# Nanobody variants against a Dyadobacter plasmid stabilization system protein

The target is a plasmid stabilization system protein from Dyadobacter.

Target sequence: MILAPKAVETFDAIYDQIALRFGINVAKQFNRRVIHILHTISLTPFIFKATRQNSNVRKGLIHKNCSFFYEIVGDQIHVLFFWDNRQDPLEPESLG

Starting nanobody sequence: EVQLLESGGGEVQPGGSLRLSCAASGFTVSSSTMSWYRQAPGKQREWVSTILYDGKTFYAESVKGRFTISRDNAKNTLYLQMSSLRAEDTAVYYCAKHENDLSGDWVDIKTYWGQGTLVTVKP

Structure prediction before any mutation:
């Protein structure tokens, strides 16, 4: 499993925001849930649906308010980025 | 109660074929996301194939073109048709049912496992 630089950046931003708003214990819970979900997709890569805009990119869920996007390249999973669902809907081609 | 019972394993020569079955109870196979896994002795369990609730199918690169996942709604049964079998396909094969639990704020993914059926590909 490989995390893209954007995935690390967006994870850290969401983690820090959770820690500021809700405290460090909630942020640690978020981290544990992310690890659990990433482990699950390593065992079941196609459990989450592909996006409508790009069939190579799948949208996973951590929380009702937090998604992540990944692709499967051979036998590897590439985590692309995390997203706060309370923002406007995100499309892969709209990212800089 | 979710129950999964695999069958159809056995010994086969290289190049041969087998059809594995997974009889399900406690849920409806035709609307479920289900997978096959395998575990060779001394190795970690590895993903083989998935059929989604809507019928779309996916395969590990090592089995593409040789294995076909399918289901039979009338029998509530999941299948794995294996052909062109190789020595490296020797393993215990497991049926699994996946479900997303979205009832809380945190997403949870539950997996139910069968007991497995042994496939041996002999030289």

None of these binders has been made or assayed, and all structures and binding effects are computed predictions.

## Aspartate in place of Leu52, tyrosine in place of Trp106

The binder's Leu52, in CDR2, only grazes target Phe46, while Trp106 in CDR3 lies against target Gln29, Phe30, Arg33, Ile62 and His63. For the mutant with aspartate and tyrosine at these positions, binding probably improves, and it becomes the running best.

Tyr106 keeps the same partners, and Asp52 has no stable contact in this model. A polar residue may suit position 52 better than a little-used leucine, but neither change is tested alone.

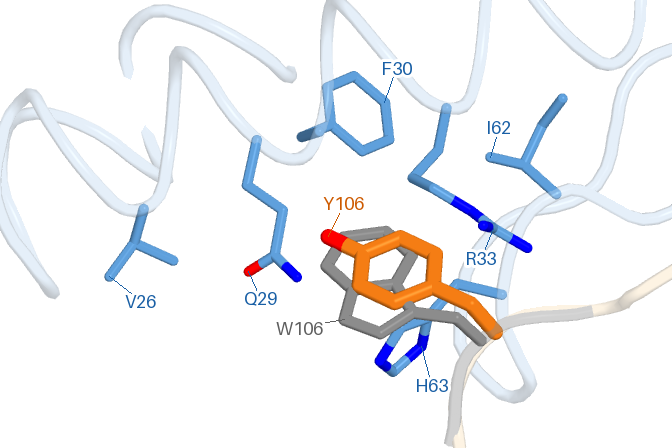
Tyrosine (orange) in place of Trp106 (gray), with target residues in blue, including Phe30, Arg33 and His63. Dashes in these pictures mark polar contacts in a single prediction; some don't hold up in repeat predictions, and the text doesn't count them.

## Lysine in place of Tyr53, serine in place of Asp105

Tyr53 in CDR2 touches and hydrogen-bonds to target Lys49. Asp105 in CDR3 contacts target His63 and Lys64, holding the latter through a salt bridge and a backbone hydrogen bond. Per the model, introducing lysine and serine probably lowers affinity, so neither is kept.

Lys53 finds no lasting partner, perhaps because target Lys49 repels it. Ser105 keeps the backbone bond and contacts target His63 and Ser94, but cannot form the salt bridge. Either loss could matter.

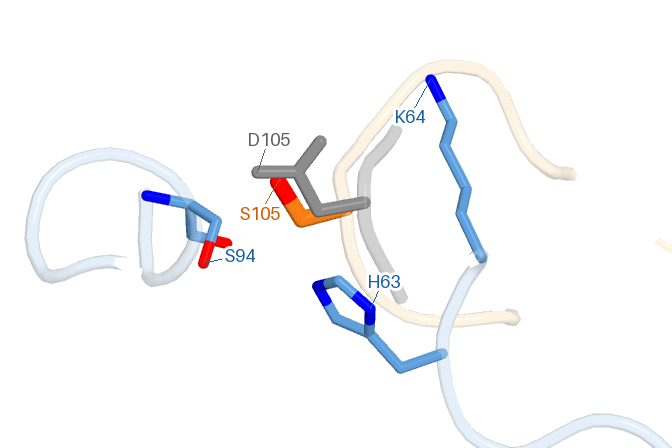
Serine in place of Asp105, with target His63, Lys64 and Ser94.

## Methionine in place of Ile109

Ile109 in CDR3 rests on a largely hydrophobic patch formed by target Ile37, Thr40, Ile47 and Phe48. Methionine here is predicted to be strongly favorable and joins the running best.

Met109 touches the same residues. Nearby, binder Val107 gains contact with target Phe48 but loses a backbone hydrogen bond to target Arg33, and binder Tyr106 leaves target Phe30. The flexible, unbranched methionine may fit the patch more closely.

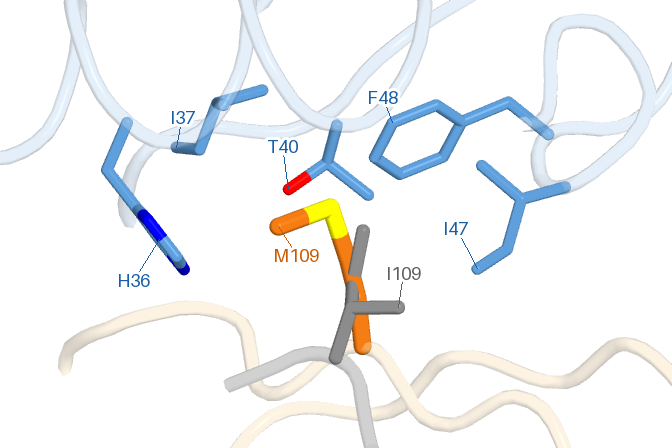
Methionine in place of Ile109, with target Ile37, Thr40, Ile47 and Phe48.

## Threonine in place of Asp105

Asp105, which touches target His63 and pairs with target Lys64, now changes alone. The threonine substitution reduces predicted affinity, and aspartate stays.

Thr105 retains the His63 contact and the backbone bond to Lys64, but loses the salt bridge. New contacts from binder Leu102 to target His63 and binder Val107 to target Arg33 do not compensate. Charge pairing may matter in this background, or a short hydroxyl side chain may suit the loop poorly.

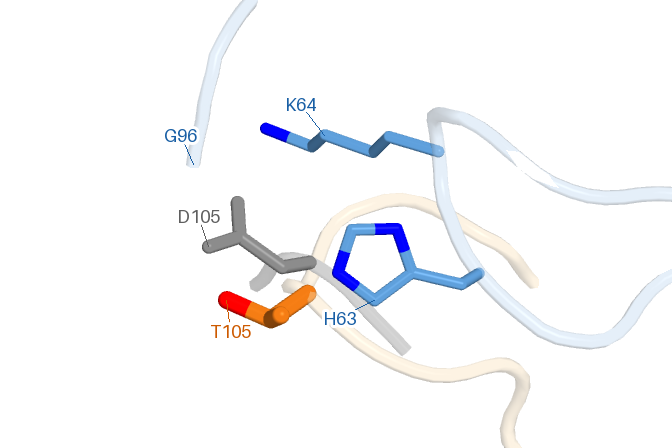
Threonine in place of Asp105, with target His63 and Lys64.

## Glycine in place of Asn100, leucine in place of Val107

In CDR3, Asn100 hydrogen-bonds to the backbone of target Ile47 and touches target Phe48. Val107 sits among target Ile37, Phe48, Leu61 and Ile62, pairing backbones with the last. Together, glycine and leucine are a large predicted loss for binding and are discarded.

The mutant yields no reliable bound structure. Glycine may loosen the loop, and leucine may crowd the valine's site.

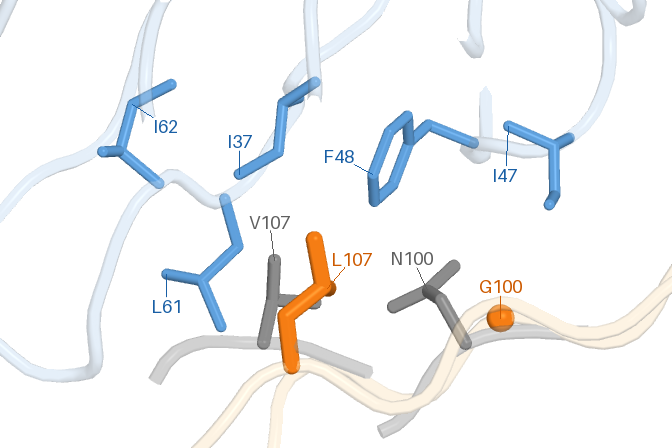
Glycine in place of Asn100 and leucine in place of Val107, with target Ile47, Phe48, Leu61 and Ile62.

## Isoleucine in place of His98, valine in place of Asn100

His98 in CDR3 lies against target Thr44 and Ile47, while Asn100 bonds to the Ile47 backbone. With isoleucine and valine on the binder, computed affinity falls far below that of the running best, which stands.

Ile98 keeps the histidine's partners, whereas Val100 touches target Ile47 without the hydrogen bond or the Phe48 contact. Among other shifts, binder Leu102 leaves target Leu61 and Lys64. The missing polar anchor is a plausible cause, although it is not isolated.

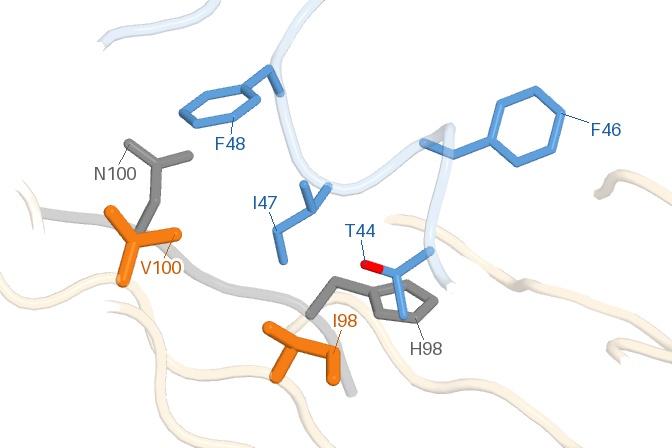
Isoleucine in place of His98 and valine in place of Asn100, with target Thr44, Ile47 and Phe48.

## Phenylalanine in place of Thr33, threonine in place of Val107

Thr33 in CDR1 touches target Phe46, and Val107 occupies the hydrophobic site beside target Leu61. For the mutant carrying phenylalanine and threonine, binding probably deteriorates sharply, and both are dropped.

No dependable complex emerges. The ring may be too bulky at position 33, or the hydroxyl at 107 may be costly to bury.

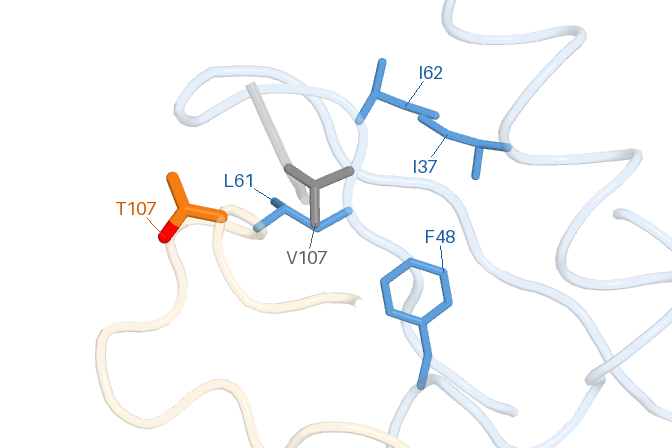
Threonine in place of Val107, overlaid on the earlier pose, with target Ile37, Phe48, Leu61 and Ile62.

## Leucine in place of Phe58 and of Tyr106

Phe58 in CDR2 meets target Phe46, while Tyr106 lies against target Arg33 and His63. Per the model, the two leucines probably lower affinity greatly, so the aromatic residues stay.

Leu58 still reaches Phe46. Leu106 keeps Arg33 but trades His63 for target Ser94 and Leu95, and binder Val107 loses its backbone bond to target Ile62. A flat ring at 106 may help align the loop, though position 58 could also contribute.

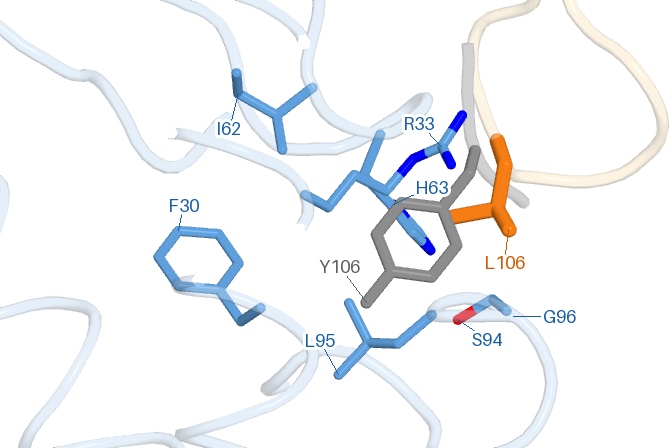
Leucine in place of Tyr106, with target Arg33, His63, Ser94 and Leu95.

## Valine in place of Lys110

Lys110 in CDR3 has only marginal contact with target Ile47. Valine here is predicted to be strongly unfavorable and is not kept.

Val110 is equally peripheral. Binder Leu102 loses target Leu61, while binder Val107 gains a backbone hydrogen bond to target Arg33. These small shifts do not explain so large an effect.

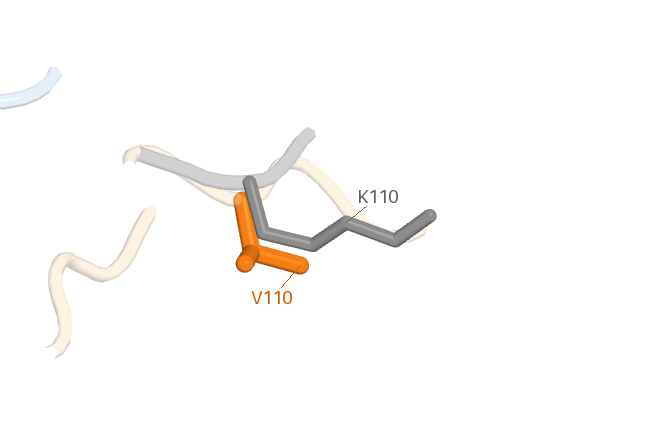
Valine in place of Lys110, with no target residue near enough to show.

## Glycine in place of Asp52, tyrosine in place of Phe58

In the running best, Asp52 forms a salt bridge with target Arg58, and Phe58 touches target Phe46. The glycine and tyrosine substitutions greatly reduce modelled affinity, and neither carries forward.

The mutant cannot be placed reliably on the target. Loss of the charge pair, a looser CDR2 or a poorly accommodated hydroxyl could each be responsible.

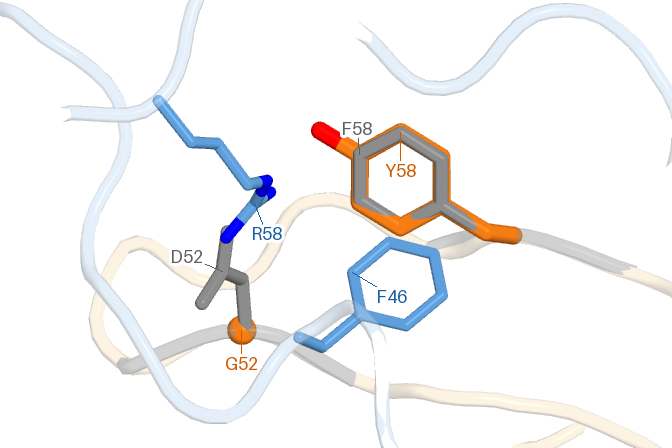
Glycine in place of Asp52 and tyrosine in place of Phe58, overlaid on the earlier pose, with target Phe46 and Arg58.

## Valine in place of Thr33, arginine in place of Lys110

Thr33 contacts target Phe46, and Lys110 just brushes target Ile47. Valine with arginine is a large expected loss for binding, leaving the running best unchanged.

Both new residues keep those contacts. Binder framework residue Tyr37 loses its hydrogen bond to the backbone of target Leu43, while binder Val107 gains one to target Arg33. The contacts offer no clear explanation.

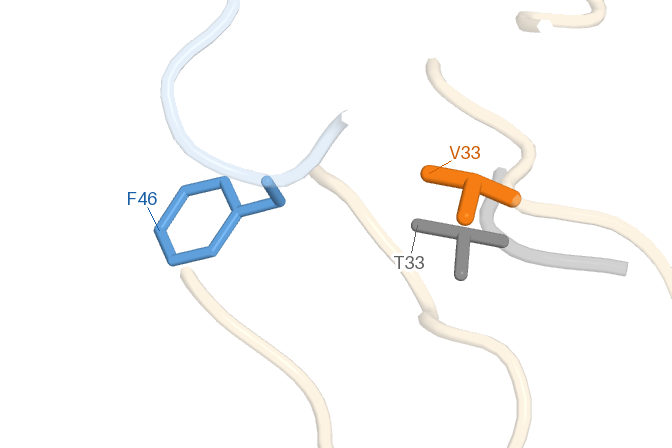
Valine in place of Thr33, with target Phe46.

## Serine in place of Val107

Val107 nestles among target Ile37, Phe48, Leu61 and Ile62. With serine there, predicted affinity decreases steeply relative to the running best, so valine remains.

No trustworthy binding mode is found. Serine is probably too small and polar for this site. The leucine and threonine mutants also fit a preference for valine, although each carries a second change.

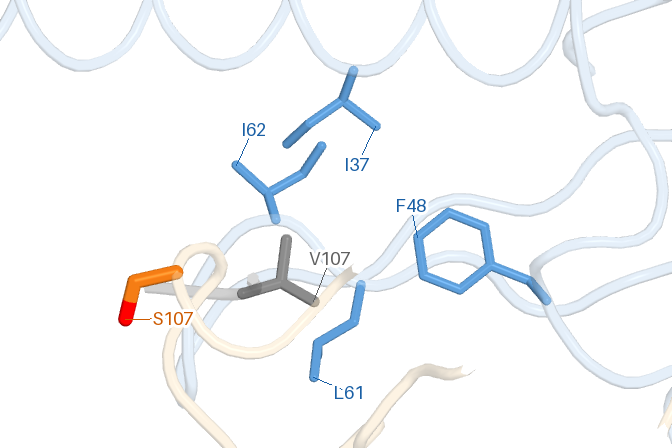
Serine in place of Val107, overlaid on the earlier pose, with target Ile37, Phe48, Leu61 and Ile62.

## Proline in place of Phe58

Phe58 rests against target Phe46. For the proline mutant, binding probably deteriorates greatly, and phenylalanine is retained.

Pro58 still touches Phe46, so the contacts alone do not explain the result. Proline lacks the aromatic surface and a backbone amide hydrogen, and may distort the binder's strand.

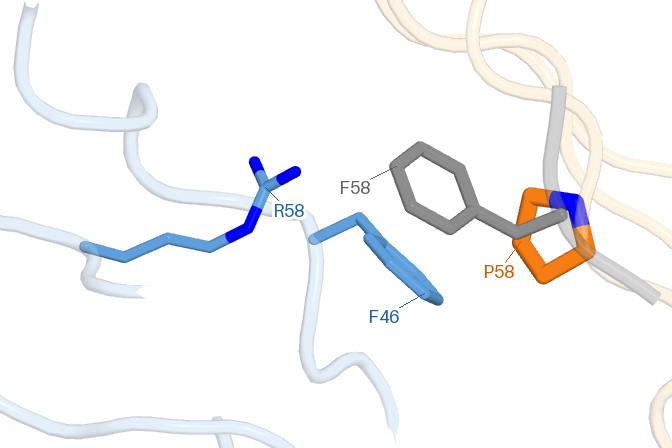
Proline in place of Phe58, with target Phe46 and Arg58.

## Tryptophan in place of Leu102 and of Tyr106

In CDR3, Leu102 touches target Leu61 and Lys64, and Tyr106 touches target Arg33 and His63. Per the model, the two tryptophans probably boost affinity, and both enter the running best.

Those contacts persist, with Trp102 adding target His63 and Trp106, the starting residue, adding target Phe30 and Ile62. The broader rings likely cover more surface around His63, but their shares of the gain cannot be separated.

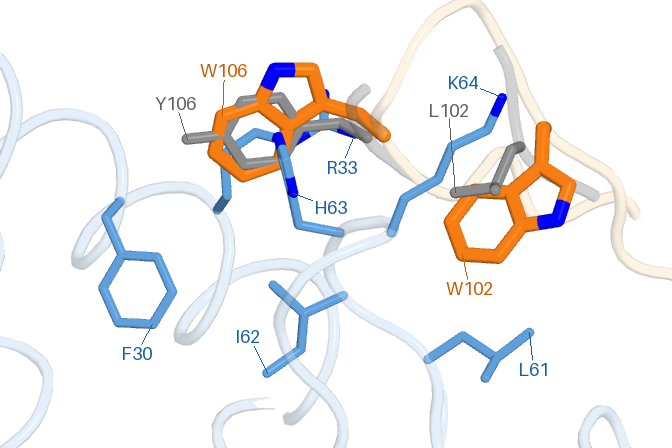
Tryptophan in place of Leu102 and Tyr106, with target Phe30, Arg33 and Leu61 through Lys64.

## Serine in place of Asn100, leucine in place of Met109

Asn100 bonds to the backbone of target Ile47, and Met109 covers target Ile37, Thr40, Ile47 and Phe48. Serine and leucine together are predicted to be unfavorable and are set aside.

Ser100 touches target Phe48 but lacks the hydrogen bond, perhaps being too short. Leu109 keeps the methionine's partners, though its branched shape may fit less well.

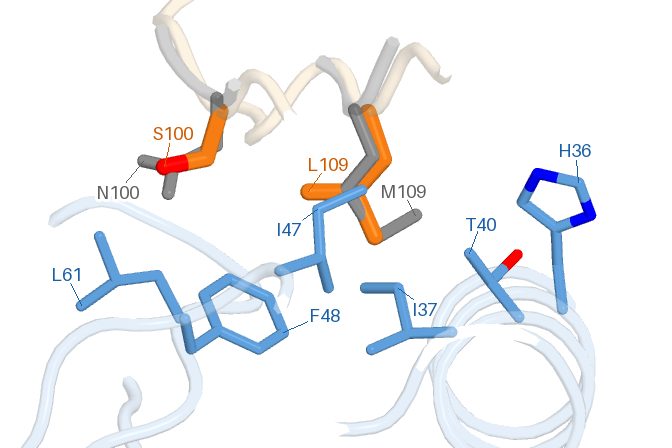
Serine in place of Asn100 and leucine in place of Met109, with target Ile37, Thr40, Ile47 and Phe48.

## Tyrosine in place of Asp52, valine in place of Lys110

Asp52 pairs with target Arg58, while Lys110 scarcely reaches target Ile47. The tyrosine and valine substitutions sharply reduce computed affinity and are not adopted.

The bound arrangement is uncertain. Valine at 110 is already damaging alone in an earlier background, so the cost of removing the salt bridge is unresolved.

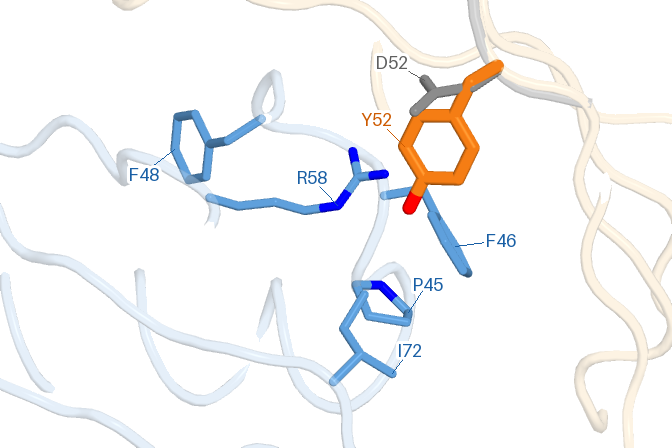
Tyrosine in place of Asp52, overlaid on the earlier pose, with target Phe46 and Arg58.

## Tryptophan in place of Met109

Met109 lies across target Ile37, Thr40, Ile47 and Phe48. Tryptophan is a large predicted loss for binding, and methionine stays.

Trp109 gains target His36 and a hydrogen bond to Thr40, and binder Asp108 forms a salt bridge with target Arg33. However, Trp109 loses Phe48, binder Val107 loses target Ile37 and Phe48, and binder Trp102 loses target Leu61. The bulky ring appears to lift its neighbors off the hydrophobic patch.

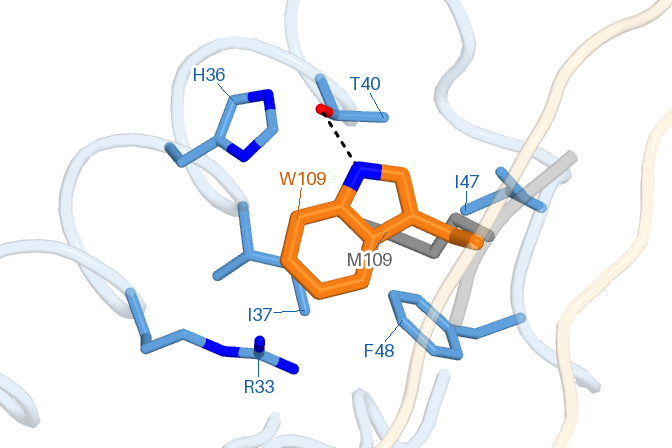
Tryptophan in place of Met109, with target His36, Ile37, Thr40 and Phe48.

## Glycine in place of Asn100

Asn100 touches target Phe48 and bonds to the backbone of target Ile47. With glycine as the only change, expected affinity drops far below that of the running best, which is retained.

The model gives no convincing complex. Glycine, valine and serine all lack the asparagine amide, suggesting that its hydrogen bond anchors CDR3.

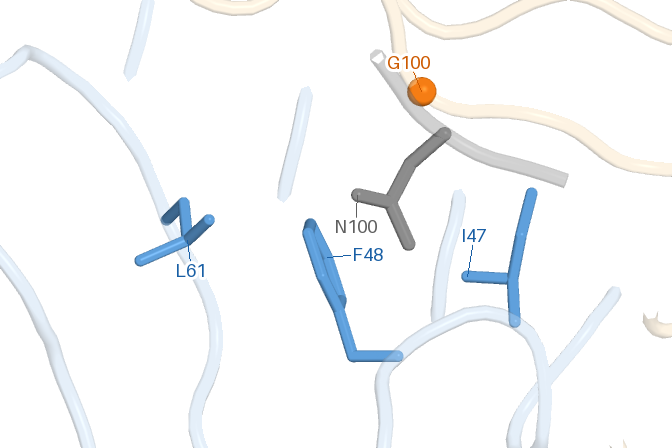
Glycine in place of Asn100, with target Ile47, Phe48 and Leu61.

## Valine in place of Thr50, glutamine in place of Asp105

Thr50 in CDR2 touches target Phe46. Asp105 now contacts target His63 and the backbone of target Lys64, without a salt bridge. For the mutant with valine and glutamine, binding probably persists about unchanged, and the running best stands.

Both residues preserve these contacts, and binder framework residue Trp47 gains target Pro45. Valine resembles threonine in shape, and glutamine may be tolerated because the remaining hydrogen bond needs only the backbone.

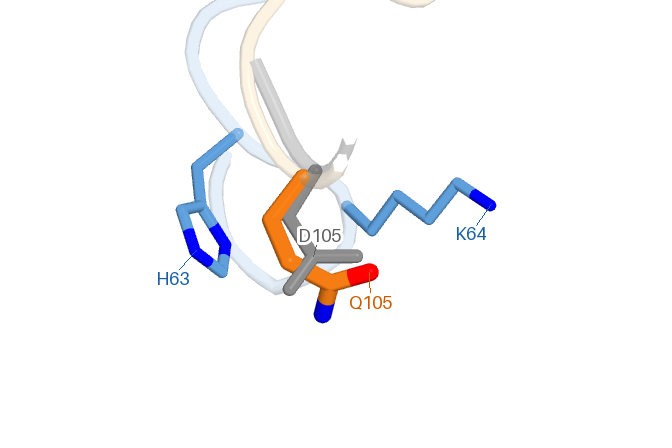
Glutamine in place of Asp105, with target His63 and Lys64.

## The overall best design

The best design has aspartate in place of Leu52, tryptophan in place of Leu102 and methionine in place of Ile109, with position 106 back at tryptophan. Its interface is modelled with confidence, and its predicted binding is far better than that of the start.

Final sequence: EVQLLESGGGEVQPGGSLRLSCAASGFTVSSSTMSWYRQAPGKQREWVSTIDYDGKTFYAESVKGRFTISRDNAKNTLYLQMSSLRAEDTAVYYCAKHENDWSGDWVDMKTYWGQGTLVTVKP

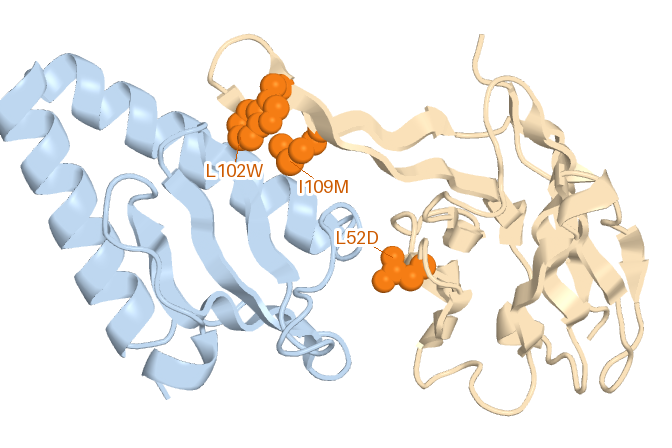
The final complex, with the target pale blue, the binder pale orange and side chains that differ from the start as orange spheres.

## What the predictions favor against this target

The predictions favor a CDR3 that fits closely over target Ile37, Ile47, Phe48 and Leu61. On the binder, this means flexible methionine at 109, compact valine at 107 and asparagine at 100 to reach the target backbone. Tryptophans at 102 and 106 are favored as a pair around target His63. Binder positions 105 and 107 pair backbones with target Lys64 and Ile62, and 105 accepts aspartate or, in the one combination tried, glutamine.

Outside CDR3, binder Thr33, Trp47, Thr50 and Phe58 surround target Phe46. Binder Asp52 complements target Arg58, binder Tyr53 rests against target Lys49, and binder Tyr37 bonds to the backbone of target Leu43.

Single changes to the binder argue against proline at 58, glycine at 100, threonine at 105, serine at 107, tryptophan at 109 and valine at 110. Keeping Lys110 is favored even though it hardly meets the target, and extra bulk is disfavored where it displaces neighboring hydrophobic contacts.